# Mutational analysis of a nanobody designed against YajD

The target was the putative HNH nuclease YajD from Clostridium: MGNRRMMECKSKNCYELTRNESGYCDLHLEEFETKEKERRKRFIERYNKENKYNKFYGSQKWKRLREYVLCRDNYLCQDCLKNNVIKEATEVHHIEKIRLAWDKRYDPDNCISLCSECHKKRDYEKR

The starting nanobody had the sequence: EVQLVESGGGVVQPGGSLRLSCAASGFTFSESALYWYRQAAGIERELIAAILDNGQTGYVDSVKGRFTISRDNSENTMYLQMNSLRAEDTGLYYCARLNRRISPDYLDVIVSISWGQGTLVTVSS

The site comprised a helical stretch of the target from R64 to R72, the loop bearing N74 and Y75, and a second patch from L81 to I86. The binder's CDR3 lay along the helix, CDR1 met the loop, and CDR2 paired with the backbone of target N84 and I86. Both chains are numbered sequentially, without an antibody scheme.

All structures and binding outcomes were computed, and none was measured. Each design was made from, and compared with, the best one so far, termed the template.

## Q56->F, Y59->W and L107->Q

Given these mutations, the model expected greatly diminished binding, and the template was kept. Binder Q56 had hydrogen-bonded to the backbone of target L81, Y59 had paired with target N84 and I86, and L107 had rested against target R64. Phenylalanine cannot replace glutamine's hydrogen bond, but the variant could not be placed reliably, leaving the cause unresolved.

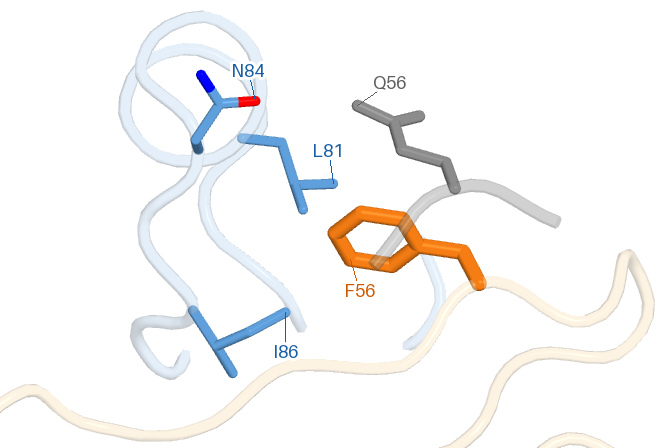
Q56->F is shown with the old side chain in gray, the new in orange, and target L81, N84 and I86 in blue. The close-ups each come from a single predicted structure, whose polar contacts are dashed; the description keeps to bonds found in a majority of the models.

## G58->L and L107->Y

Here the two mutations sharply lowered predicted binding and were discarded. Binder G58 had grazed target N84 and I86, while L107 had met target R64. No dependable binding orientation emerged. Leucine may have crowded the closely paired backbones beside position 58, although its effect was not isolated.

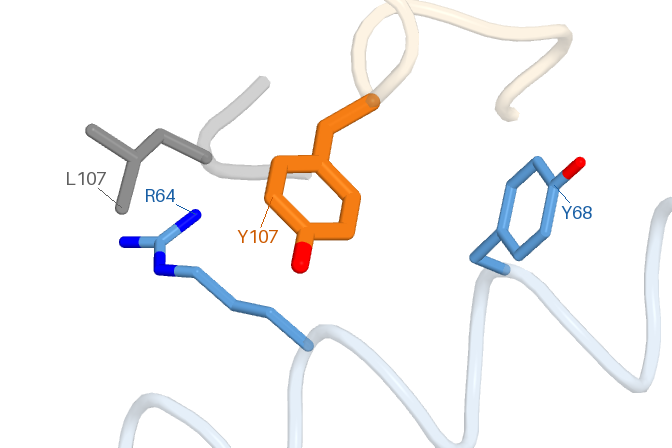
L107->Y is shown beside target R64 and Y68, with the variant superimposed on the template's pose.

## A33->T and I102->L

According to the prediction, this variant bound better than the template, which it replaced. Binder A33 had scarcely reached target N74, whereas threonine, with its added hydroxyl, lay against it and formed a hydrogen bond. Leucine at 102 kept target Y68 and added C71 and R72, perhaps because branching farther from the backbone suited the helix surface. Binder R100 also gained a bond to the backbone of target R72, although L107 lost its backbone bond to target R64.

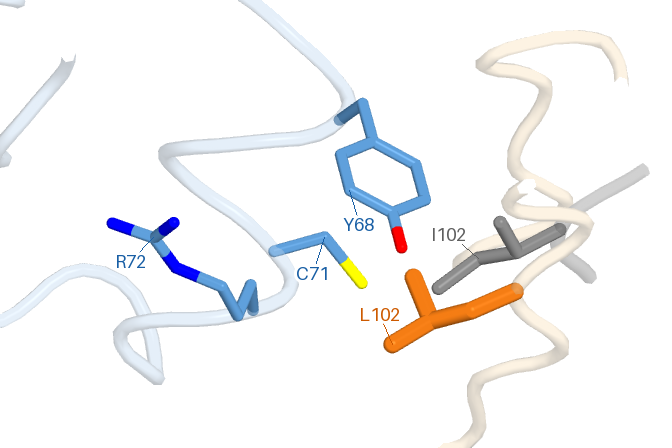
I102->L is shown with target Y68, C71 and R72.

## L98->F, R100->K and V111->A

This variant was predicted to be a better binder and became the template. Binder L98 had contacted only target Y75, while the broader phenylalanine ring also covered C71 and N74. Lysine preserved arginine's hydrogen bonds to target N74 and the backbone of C71 and R72. Alanine at 111 gave up most of valine's contact with target C71 and Y75, and binder T33 lost its bond to target N74. The ring plausibly outweighed these losses.

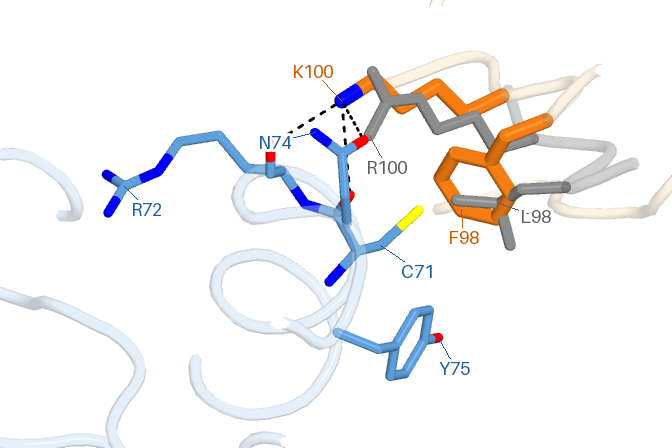
R100->K and L98->F are shown with target C71, R72, N74 and Y75.

## L102->Y, L107->H and V109->L

The predicted effect of these mutations was much weaker binding, so none was retained. Tyrosine at 102 only brushed target Y68, where leucine had spanned Y68, C71 and R72. Histidine at 107 lost the hold on target R64, L65 and Y68, and leucine at 109 kept target Y68 and C71 but not E67. CDR3 thus appeared to have loosened along the helix.

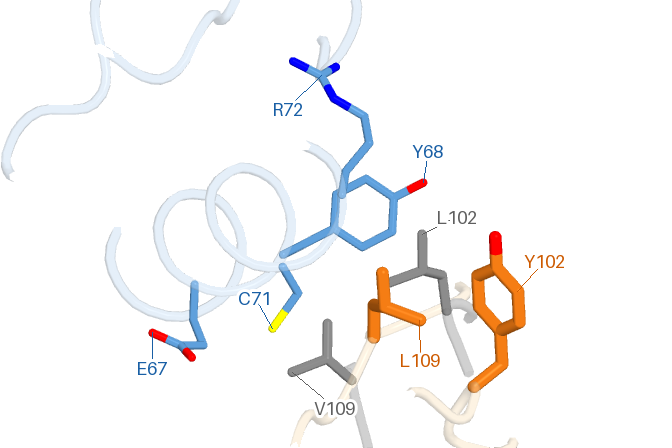
V109->L and L102->Y are shown with target E67, Y68, C71 and R72.

## Y59->Q and V109->M

Carrying these mutations, the binder was expected to attach less firmly, and the template stood. Glutamine at 59 kept the backbone pairing with target I86 but not N84, to which binder T57 also lost its bond. Methionine at 109 retained target E67 and Y68 but left C71. Either flexible replacement may have fitted less snugly than its predecessor.

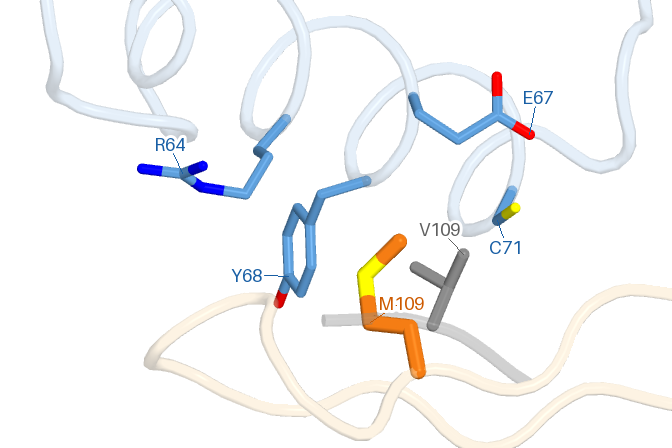
V109->M is shown with target R64, E67, Y68 and C71.

## T33->A, F98->Y and K100->R

Given these mutations, the model expected diminished binding, and they were set aside. Position 33 remained marginal to target N74. Tyrosine at 98 kept only target Y75, and arginine at 100 touched target C71 without lysine's hydrogen bonds. Because arginine had made those bonds in an earlier template, the added hydroxyl at 98 was the more plausible disturbance.

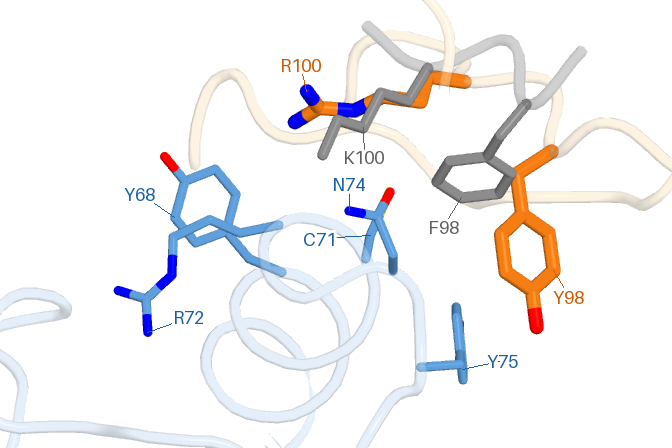
K100->R and F98->Y are shown with target Y68, C71, R72, N74 and Y75.

## K100->L, Y106->W and L107->I

Here the mutations greatly lowered computed binding, leaving the template in place. Binder Y106 had bonded through its backbone to target R64, and L107 had lain against target R64, L65 and Y68. The new complex was too uncertain to interpret, but a leucine side chain at 100 could not have donated lysine's hydrogen bonds to target C71, R72 and N74.

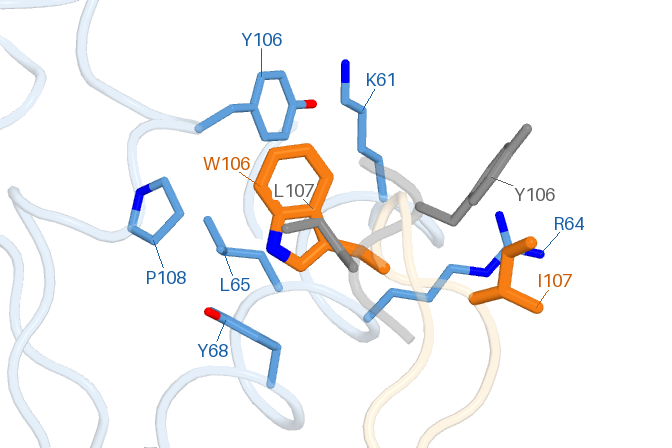
Binder Y106->W and L107->I are shown with target K61, R64, L65, Y68 and P108.

## T33->P, N99->H and K100->I

According to the prediction, this variant bound far worse than the template and was dropped. No trustworthy placement was obtained. Binder T33 had only skimmed target N74 and N99 had lacked a stable contact, so losing the polar tip of K100 offered the simplest explanation. Proline or histidine might also have altered the loop conformations.

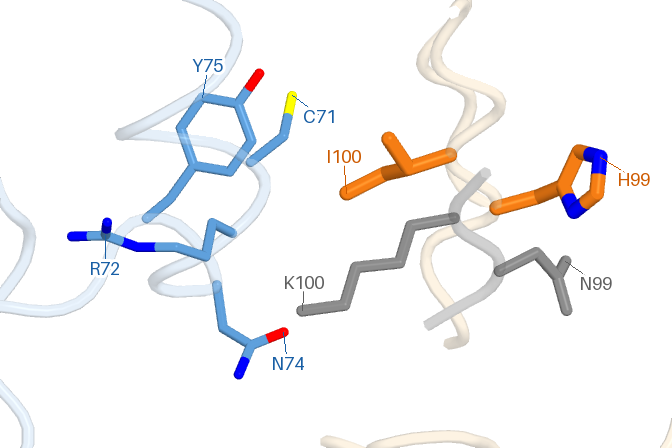
K100->I and N99->H are shown with target C71, R72, N74 and Y75.

## Y59->W and F98->I

This variant was modelled as a worse binder than the template and was not kept. Tryptophan preserved the backbone pairing with target N84 and I86, although binder T57 and K64 lost their bonds to target N84 and N83, respectively. Isoleucine at 98 reached target Y75 but no longer C71 or N74. Either region could have accounted for the decline.

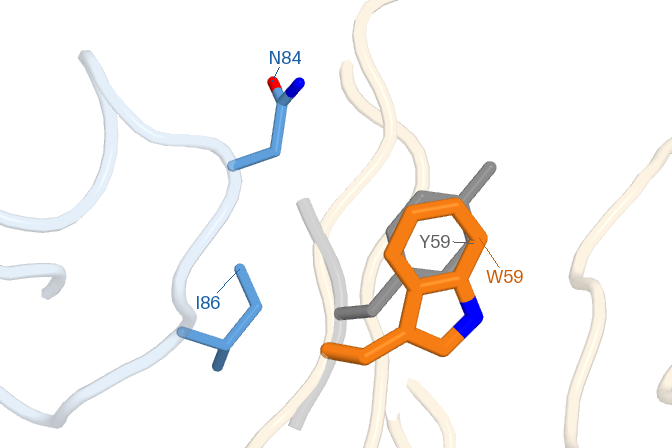
Y59->W is shown with target N84 and I86.

## F98->R and D105->G

The expected effect of this pair was weaker binding, and the template was unchanged. Arginine at 98 likewise retained only target Y75, while binder K100 lost its bond to the backbone of target R72. Position 105 had no lasting target contact in either form, though glycine may have made CDR3 more flexible.

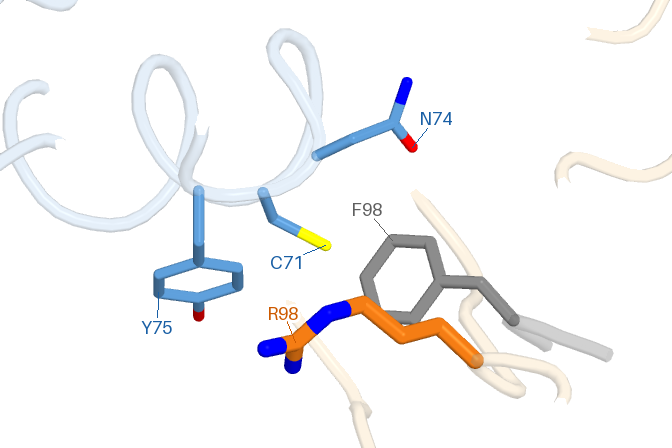
F98->R is shown with target C71, N74 and Y75.

## Y106->F and L107->Y

Carrying these mutations, the binder was expected to attach about as firmly as the template, which was retained. Phenylalanine at 106 kept the backbone bond to target R64, which needed no hydroxyl. Tyrosine at 107 held target R64, L65 and Y68, added K61 and P108, and bonded to the backbone of the target's own Y106. The contacts did not explain why this wider footprint brought no gain.

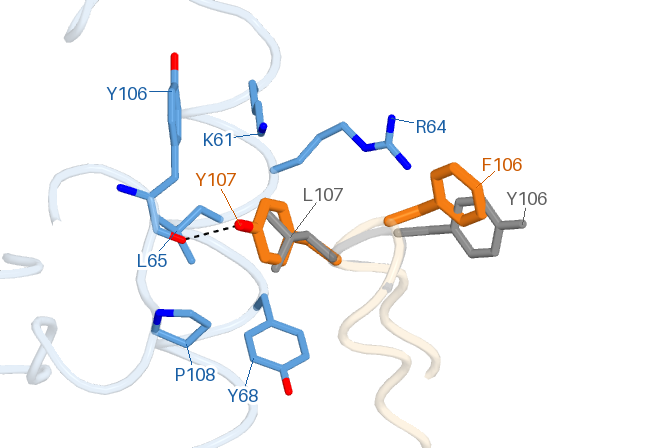
Binder L107->Y and Y106->F are shown with target K61, R64, L65, Y68, Y106 and P108.

## G58->A, K100->V and L107->P

Given these mutations, the model expected severely diminished binding, and the design was rejected. Its position on the target was uncertain. Valine removed the hydrogen-bonding group at 100, and proline may have distorted CDR3 where leucine had met the target helix. The effect of alanine at 58, where glycine had lightly touched target L81 and N84 to I86, could not be separated.

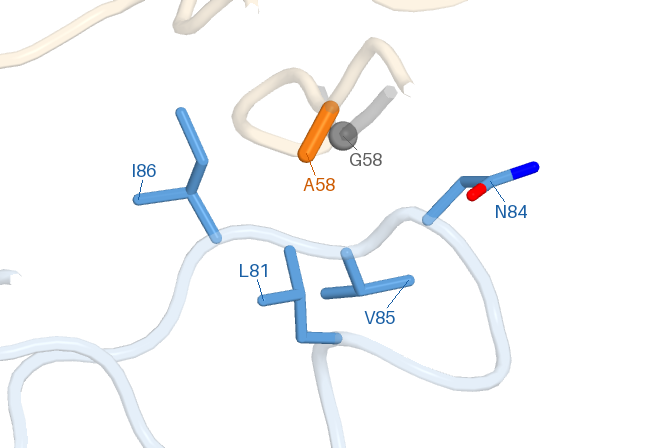
G58->A is shown with target L81, N84, V85 and I86.

## L52->I, G58->A and K100->R

Here the mutations raised predicted binding, giving a new template. Isoleucine at 52 turned glancing contacts with target N74 and L81 into close packing, and alanine's methyl group at 58 did likewise with target N84 and V85. Arginine kept lysine's hydrogen bonds and also lay against target R72, while binder T33 regained its bond to target N74. Any of these closer fits may have contributed.

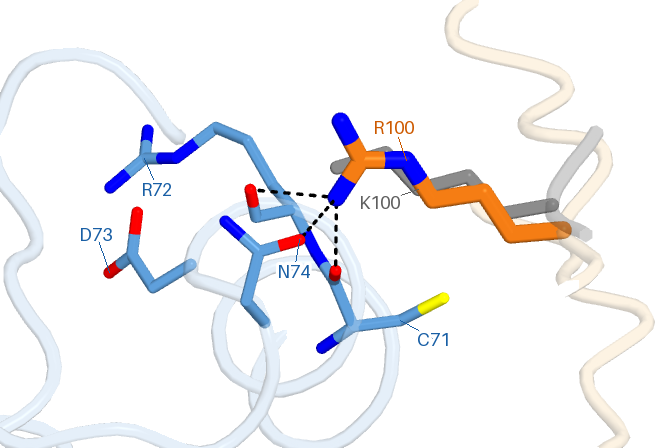
K100->R is shown with target C71, R72, D73 and N74.

## Y59->N and V109->Y

According to the prediction, this variant bound worse than the template and was not adopted. Asparagine kept the backbone pairing with target N84 and I86, and tyrosine at 109 still met target E67, Y68 and C71. The cost may have been indirect, since binder T57 and K64 lost contacts with target N84, although binder Q56 gained a bond to it.

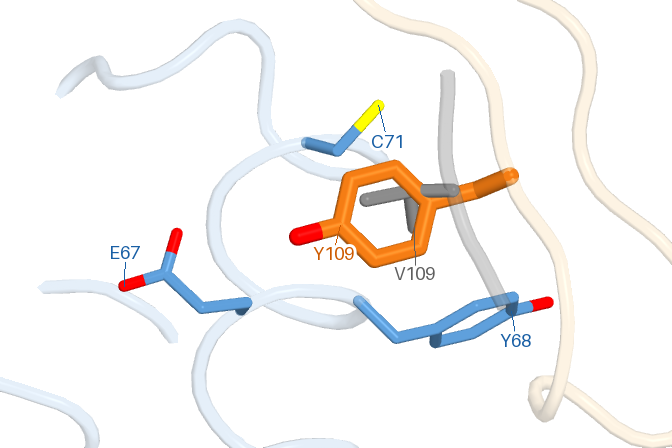
V109->Y is shown with target E67, Y68 and C71.

## The final design and the target's preferences

The best design combined A33->T, L52->I, G58->A, L98->F, I102->L and V111->A, with position 100 restored to arginine. It was predicted to bind far better than the starting nanobody, and its interface was modelled with moderate confidence.

Its sequence was: EVQLVESGGGVVQPGGSLRLSCAASGFTFSESTLYWYRQAAGIERELIAAIIDNGQTAYVDSVKGRFTISRDNSENTMYLQMNSLRAEDTGLYYCARFNRRLSPDYLDVIASISWGQGTLVTVSS

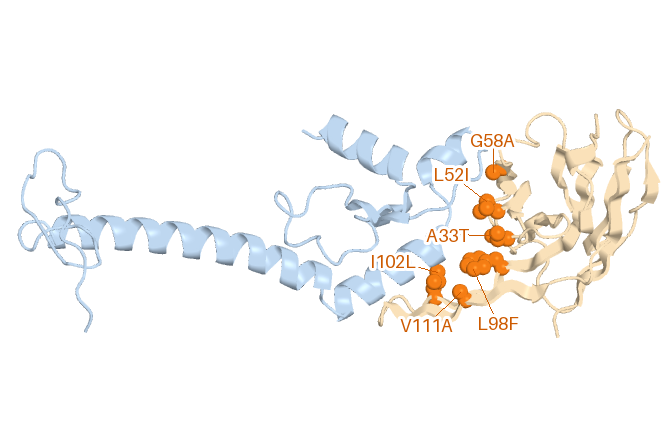
The final complex is shown with the target in pale blue, the binder in pale orange, and side chains differing from the start as orange spheres.

Around target C71 to Y75, the predictions favored a long, positively charged hydrogen-bond donor at binder position 100, either arginine or lysine, with phenylalanine at 98 and threonine at 33. Along the target helix, they favored the hydrophobic binder residues L102, L107 and V109, although tyrosine was tolerated at 107 alongside F106. In CDR2, they favored isoleucine at 52, a small residue at 58, and tyrosine at 59, whose backbone paired with target N84 and I86.

Because mutations always came in groups, the choices to avoid remained inferences. Predicted binding fell steeply in every design with an aliphatic residue at 100, leucine at 58, or glutamine, histidine, isoleucine or proline at 107. It also fell whenever F98 or Y59 was replaced or V109 was enlarged.